# Side-chain swaps in a minibinder against a Nitrosomonas AAA domain-containing protein

The target was an AAA domain-containing protein from *Nitrosomonas*, possibly one domain of it.

Target sequence: MRRVTTESDIRILKVATCPSLSGKSTLTYQIGCIAESDIQFRIVANTGGGFFSKEWIALNATLDAFNKRQADKPIVSLLLYPLFQGKSLNTPAFLLAALKQEGLVIPLDENPKHYTQLPSDAFMAEVEKLMQTAIDPKADGSKKTTSKKSASKS

Starting 91-residue binder: MKKLRKKMKKVVKNAKKMSKSKLRKLEIEVWEEWEEKAGDGYGSGSGGSDVSPEDDKLMQKFVKLIFKRLNTKDKKDKKLNKELKELAKKL

The predicted pose of the binder on its target:
């Protein structure tokens, strides 16, 4: 059985659902952190039943991928593929859907398969509050309800 | 799927000659066509697959090699050029 140790200790901050980019399935994702500053995302379920990777992906690596593209080029799910080390062709789109749910990207009106980046300030403020409260959203027991909607209060 | 593989082959064969801007655009087109064929349920058994395991392997190799081509300054990278040639043969 060897090793089951992950590379790091990741504390789960939030568990949420969102529609896939096509809208045909529902994805469940988690947001976690390492050392209160390194935010991580992963996909944990897909009602469509397709293959995906459950590995944690650093938010900073995601934002770096967006920032390295030319500013006049749209974001597409392909930009996220290298983050999965060739393990899954489906998971980049699932991750992009989670980022859309969290308000980090928004689809373009002229082509809804293409995205643009939104400022991350509001997202980071919410995450910092979650890190300070030390609340495990999973202990709620009814994680299928979307986040407490209170995220929109700010 | 045959049409998509032919498009991939053309992109791979011409990757060295294209501008990076054109190559990037064509890679995105291939990727989006593949996503439409694979769908959210690829691998679930929920539908007859337009995408086989071999198609999946070829697509993964395609993305990997075109990404390398887009990020290299050296058009004479013999290893990359050899891998591109081998991929074109399989497509």

The site combined a largely hydrophobic patch (target Val76, Leu78, Tyr81, Pro82 and Leu89) with polar loops bearing Ser20, Ser22, Ser25, Lys113 and His114. The binder met it with its second and third helices and the loop between them. All structures and binding effects here were computed, not observed. Each mutant was compared with the parent sequence, the best design up to that point.

## p.Ser44Pro

The p.Ser44Pro mutant was predicted to bind no differently from the parent sequence. Binder loop residue Ser44 had rested on target Gly49, whereas proline only grazed Phe51, suggesting that the serine contact mattered little.

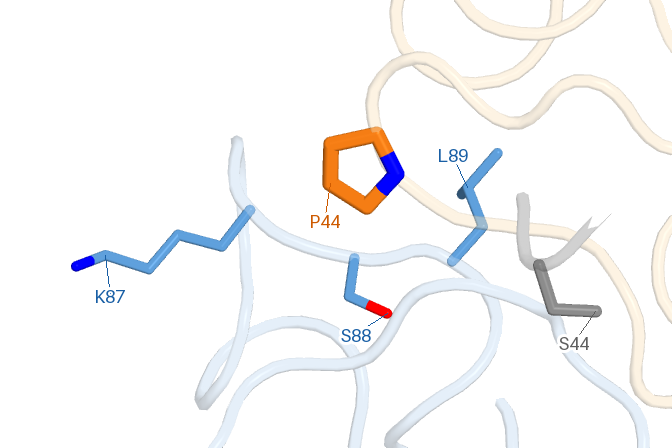
The p.Ser44Pro swap near target Lys87, Ser88 and Leu89 (blue), with the old side chain (gray) overlaid on the new (orange). Each close-up shows one of several predicted models, with close polar atoms joined by dashes; only those that persist from model to model count as bonds in the text.

## p.Glu35Met

By the model's reckoning, p.Glu35Met bound as well as the parent sequence. In the binder's second helix, Glu35 lost its hydrogen bond to target Ser77, and methionine brushed Leu89, Asn90 and Ala93. New contacts elsewhere may have compensated.

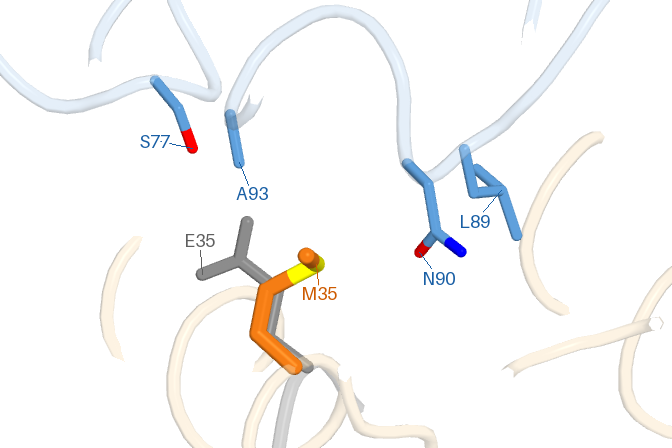
The p.Glu35Met swap with target Ser77, Leu89, Asn90 and Ala93.

## p.Gln60Lys + p.Lys64Asp

With p.Gln60Lys + p.Lys64Asp, predicted affinity rose, and this mutant became the parent sequence. In the binder's third helix, Lys60 lay against target Leu89 as glutamine had. Lys64 had lacked a steady partner, while aspartate lightly touched target Tyr81. These small changes did not explain the gain, and neither swap could be credited alone.

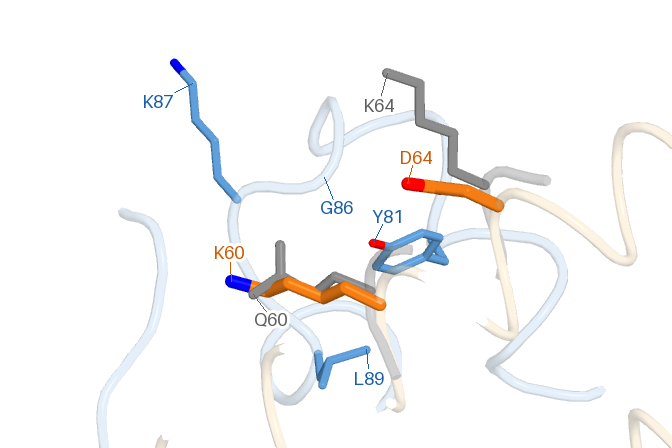
The p.Gln60Lys + p.Lys64Asp swaps with target Tyr81, Lys87 and Leu89.

## p.Arg24Glu + p.Glu32Asp

The p.Arg24Glu + p.Glu32Asp mutant matched the parent sequence in predicted binding and was not kept. Binder Arg24 had skimmed target Gln70 and Leu78, and glutamate skimmed Gln70 and Lys73. Nearby in the second helix, Asp32 preserved the hydrogen bond to target His114 and added packing and a backbone hydrogen bond with Lys113.

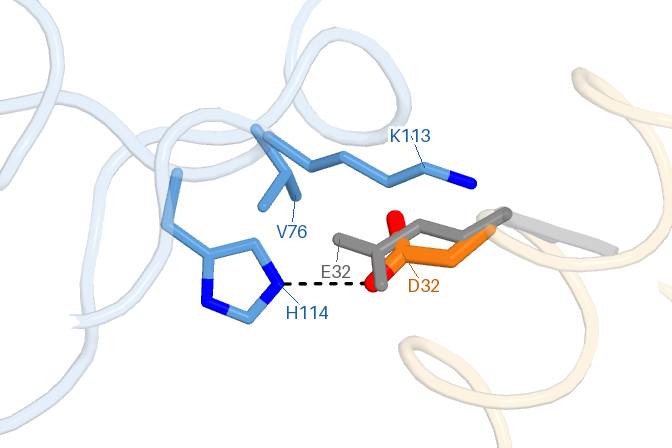
The p.Glu32Asp swap with target Val76, Lys113 and His114.

## p.Glu36Asp

The model rated p.Glu36Asp as good a binder as the parent sequence. Binder Glu36 had only grazed target Lys113 in this parent, and the shorter aspartate formed a salt bridge with it. Exposed charge pairs compete with water, which may explain the lack of benefit.

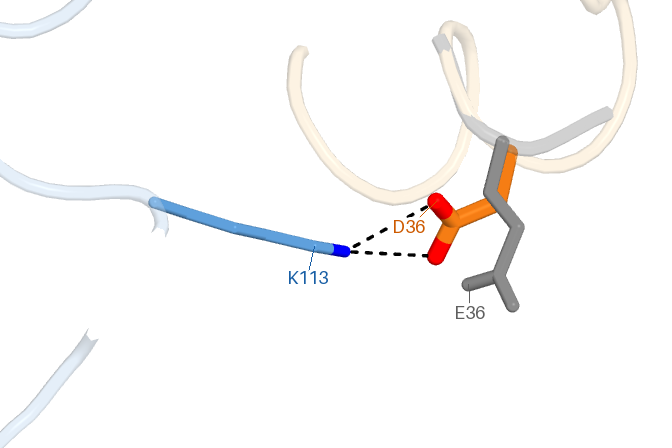
The p.Glu36Asp swap with target Lys113.

## p.Glu32Asp

When the binder carried p.Glu32Asp alone, its predicted affinity rose, making it the new parent sequence. Aspartate kept the hydrogen bond to target His114 and also packed against Lys113. Elsewhere, binder Ser21 gained a backbone hydrogen bond to target Lys73, and Arg24 settled onto Leu78. The shorter acid may have seated the helix more closely, a benefit that p.Arg24Glu had apparently masked.

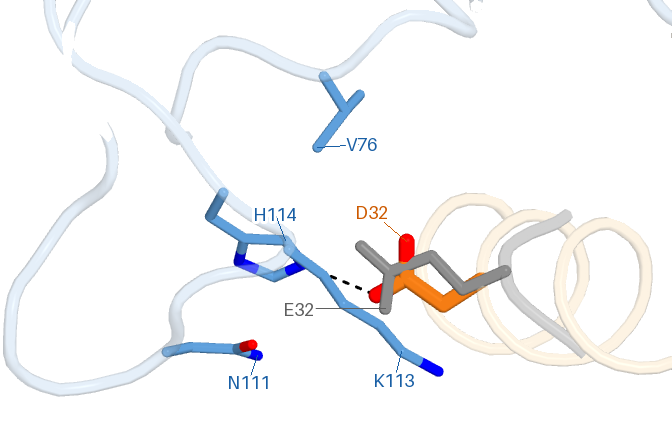
The p.Glu32Asp swap with target Val76, Asn111, Lys113 and His114.

## p.Ser46Ile

The p.Ser46Ile mutant was computed to bind like the parent sequence. Neither residue at this binder loop position held a steady contact, so the added hydrophobic bulk found no partner. Binder Ser44 left target Gly49 at no evident cost.

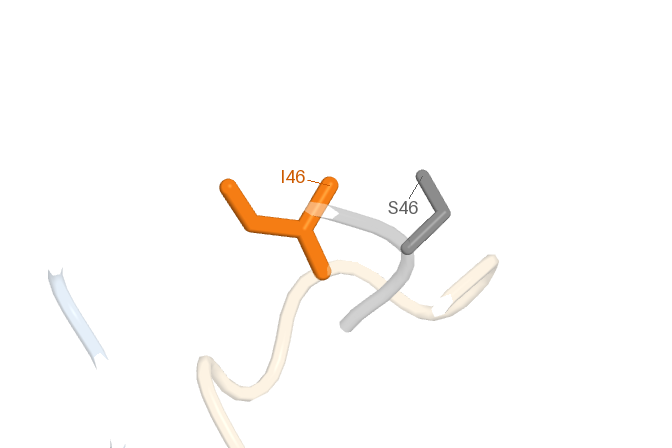
The p.Ser46Ile swap, old overlaid on new, with no target residue close enough to draw.

## p.Lys25Ser + p.Lys37Ala

In the model, p.Lys25Ser + p.Lys37Ala bound as well as the parent sequence. Binder position 25 just reached target Lys73 with either side chain, and position 37 had no steady contact. Both lysines seemed peripheral.

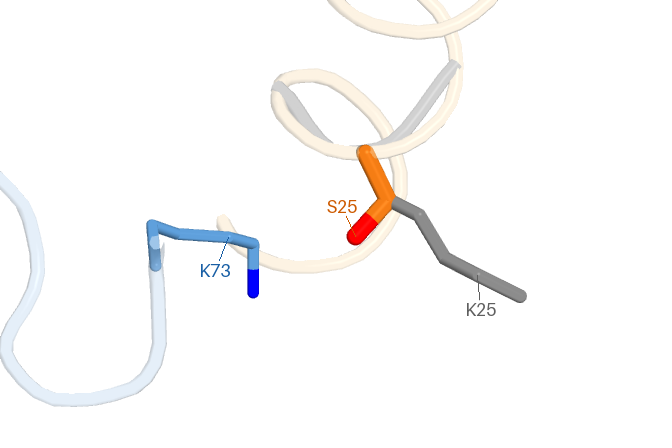
The p.Lys25Ser swap with target Lys73.

## p.Lys60Glu

With p.Lys60Glu, predicted affinity fell sharply. Glutamate still packed on target Leu89, so the local contact did not explain the loss. Farther away, binder Lys20 and Ser21 lost backbone hydrogen bonds to target Gln70 and Lys73, and Arg24 left Leu78. The charge reversal may have altered how the whole binder sat.

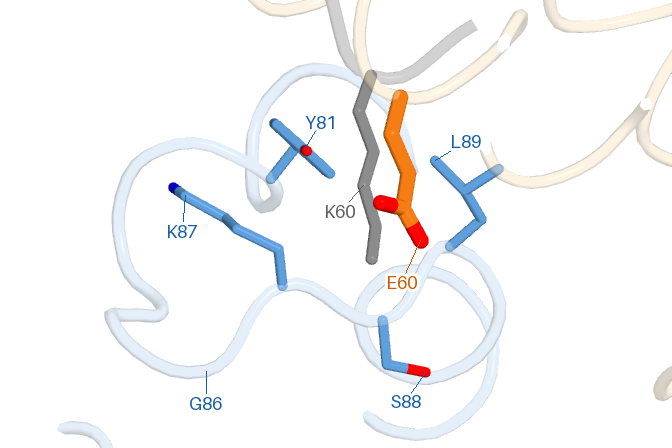
The p.Lys60Glu swap with target Tyr81, Lys87 and Leu89.

## p.Arg24Glu + p.Ser44Pro

The p.Arg24Glu + p.Ser44Pro mutant was predicted to bind more weakly than the parent sequence. Binder Arg24 had lain across target Gln70, Lys73 and Leu78, but the shorter glutamate only brushed the first two. Pro44 had no steady contact, and the backbone hydrogen bonds of binder Lys20 and Ser21 disappeared. Since proline alone had been neutral earlier, losing the long arginine was the likelier cause.

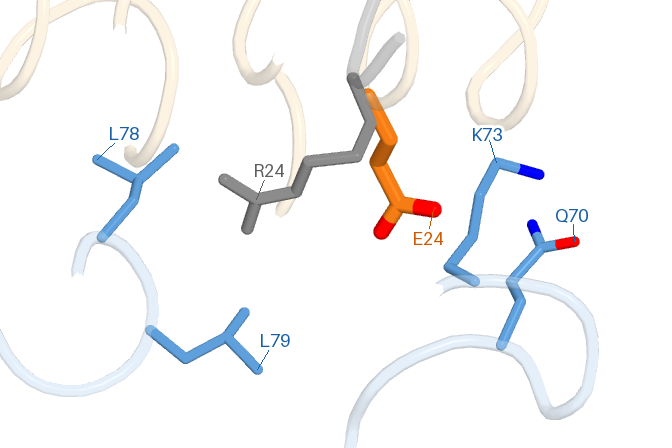
The p.Arg24Glu swap with target Gln70, Lys73 and Leu78.

## p.Glu27His + p.Ala38Met

By the model's estimate, p.Glu27His + p.Ala38Met equalled the parent sequence in binding. Binder His27 packed on target Leu78 as glutamate had, and Met38 reached Leu89, which alanine had not. Lost hydrogen bonds from binder Lys20 and Ser21 may have offset the new packing.

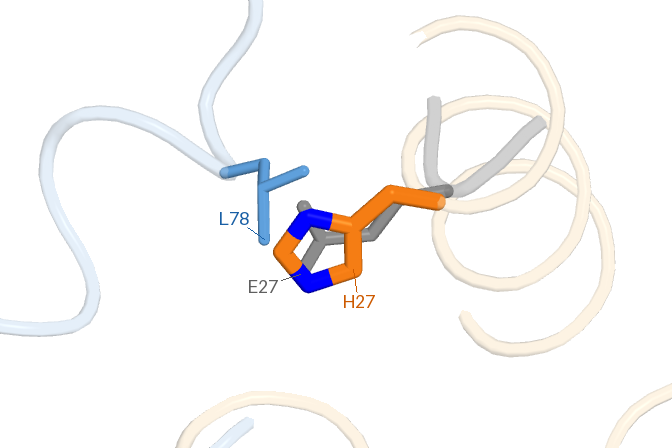
The p.Glu27His swap with target Leu78.

## p.Asp32Ser + p.Asp56Glu

With p.Asp32Ser + p.Asp56Glu, computed affinity fell. Binder Ser32 lost the hydrogen bond to target His114 and retained only a glancing contact with Lys113, while either acid at position 56 merely brushed Leu89. Removing the carboxylate beside these basic residues was the more plausible cause, although the swaps were not separated.

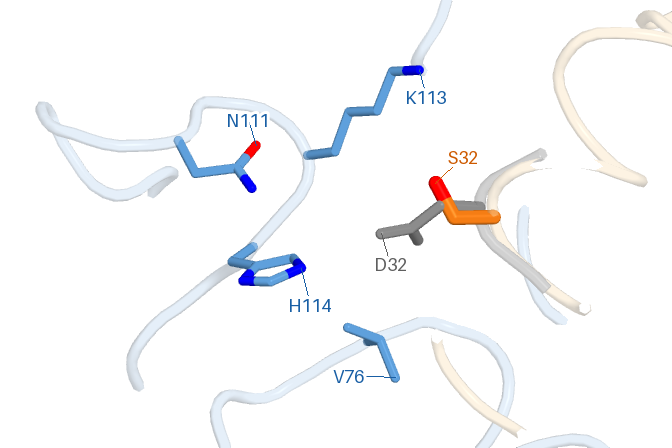
The p.Asp32Ser swap with target Lys113 and His114.

## p.Asp40Ser + p.Asp64Arg

The p.Asp40Ser + p.Asp64Arg mutant was predicted to be a far weaker binder than the parent sequence, and its pose shifted. Binder Asp40 had hydrogen-bonded to target Ser20, Ser22 and Ser25, and through backbone to Asn46, whereas serine only grazed Asn90. Binder Asp64 had hydrogen-bonded to Tyr81 in this parent, but arginine found no steady partner. A carboxylate can accept several hydrogen bonds at once, so Asp40 probably anchored the loop, though either swap could have contributed.

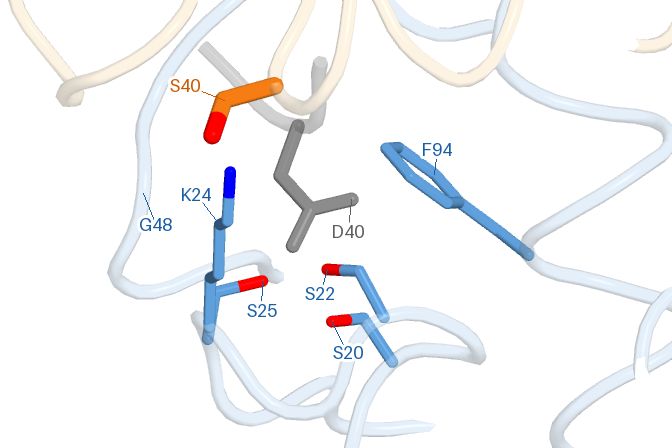
The p.Asp40Ser swap with target Ser20, Ser22, Lys24 and Ser25.

## p.Ile28Glu + p.Asp64Ile

The model judged p.Ile28Glu + p.Asp64Ile a much weaker binder than the parent sequence. Binder Ile28 had packed on target Val76, while glutamate, poorly suited to a nonpolar surface, only skimmed Leu78. Binder Ile64 grazed target Tyr81 and could not hydrogen-bond to its hydroxyl. The loss could not be apportioned between them.

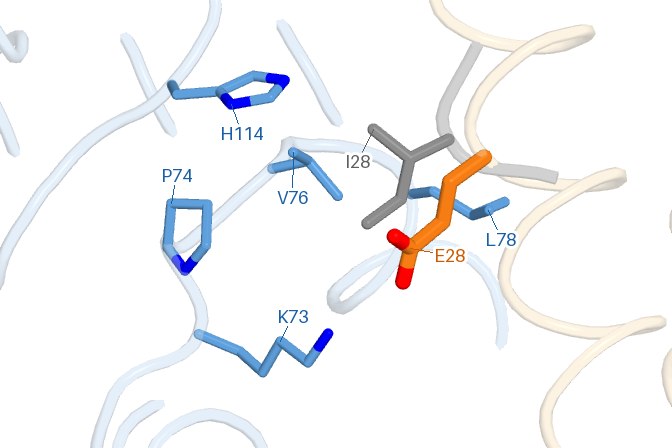
The p.Ile28Glu swap with target Lys73, Val76 and Leu78.

## p.Ser44Pro

With p.Ser44Pro in the updated parent sequence, predicted affinity held steady. Binder position 44 traded packing on target Gly49 for packing on Phe51. This neutrality further implicated p.Arg24Glu in the weaker double mutant.

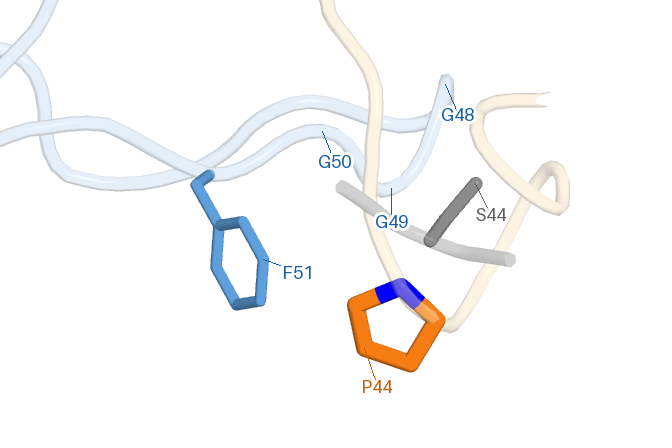
The p.Ser44Pro swap with target Gly49 and Phe51.

## p.Ala38Met

The p.Ala38Met mutant was indistinguishable from the parent sequence in modelled binding. Like alanine, binder Met38 made no steady contact, so its earlier reach to target Leu89 appeared to depend on context.

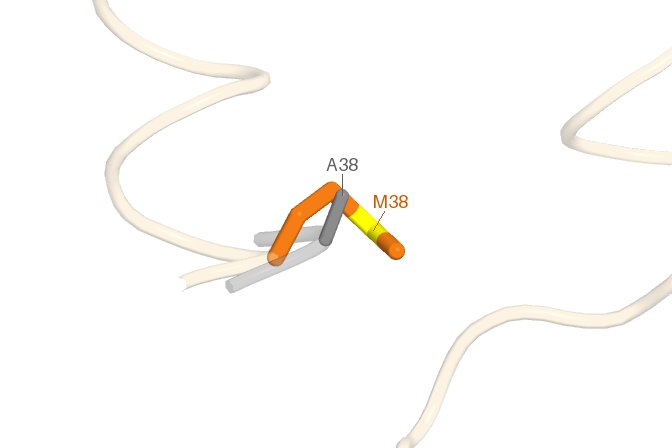
The p.Ala38Met swap, with no target residue close enough to draw.

## p.Ser21Arg + p.Phe67Ile

By the model's reckoning, p.Ser21Arg + p.Phe67Ile bound more weakly than the parent sequence. Binder Arg21 made neither the side-chain nor the backbone hydrogen bond that serine had made to target Lys73. Binder Phe67 had covered target Leu78 and Pro82, whereas the smaller isoleucine only brushed Tyr81 and Pro82. Either loss could have been responsible.

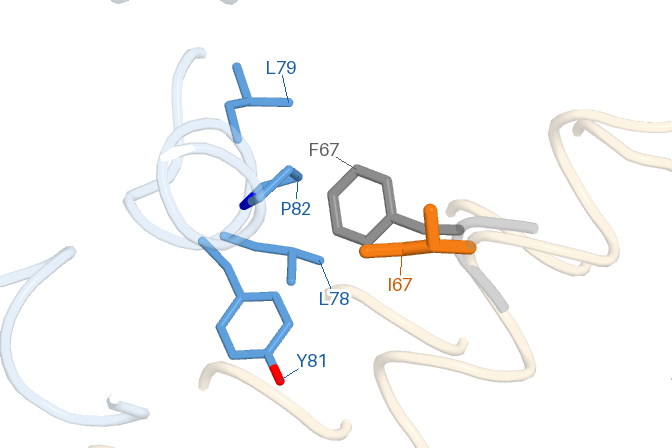
The p.Phe67Ile swap with target Leu78, Tyr81 and Pro82.

## The final design and what the target favored

The best design carried p.Glu32Asp + p.Gln60Lys + p.Lys64Asp. It was predicted to bind far better than the starting binder, with a confidently modelled interface.

Final sequence: MKKLRKKMKKVVKNAKKMSKSKLRKLEIEVWDEWEEKAGDGYGSGSGGSDVSPEDDKLMKKFVDLIFKRLNTKDKKDKKLNKELKELAKKL

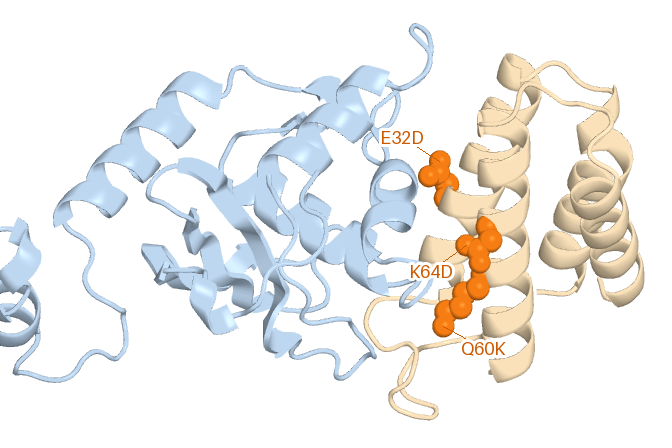
The final complex, with the target pale blue, the binder pale orange and the changed side chains as orange spheres.

The predictions favored nonpolar and aromatic side chains over the target's hydrophobic patch: binder Ile28 on Val76, Phe67 on Leu78 and Pro82, and the untested Trp31, Trp34, Met59 and Val63 around Leu78, Tyr81 and Leu89. Around this core, they favored aspartate at binder position 32 for target Lys113 and His114, at 40 for the serine cluster, and at 64 for Tyr81. A small hydrogen-bonding Ser21 and a long Arg24 suited the edge at target Lys73, and position 60 preferred lysine to glutamate. Only the preferences at 32 and 60 rested on single swaps.

The models argued against acids at binder positions 24, 28 and 60, against removing those three aspartates, and against shrinking Phe67, with the caveat that most of these changes came in pairs. The swaps tried at 25, 27, 35 to 38, 44 and 46 were tolerated but brought no predicted gain.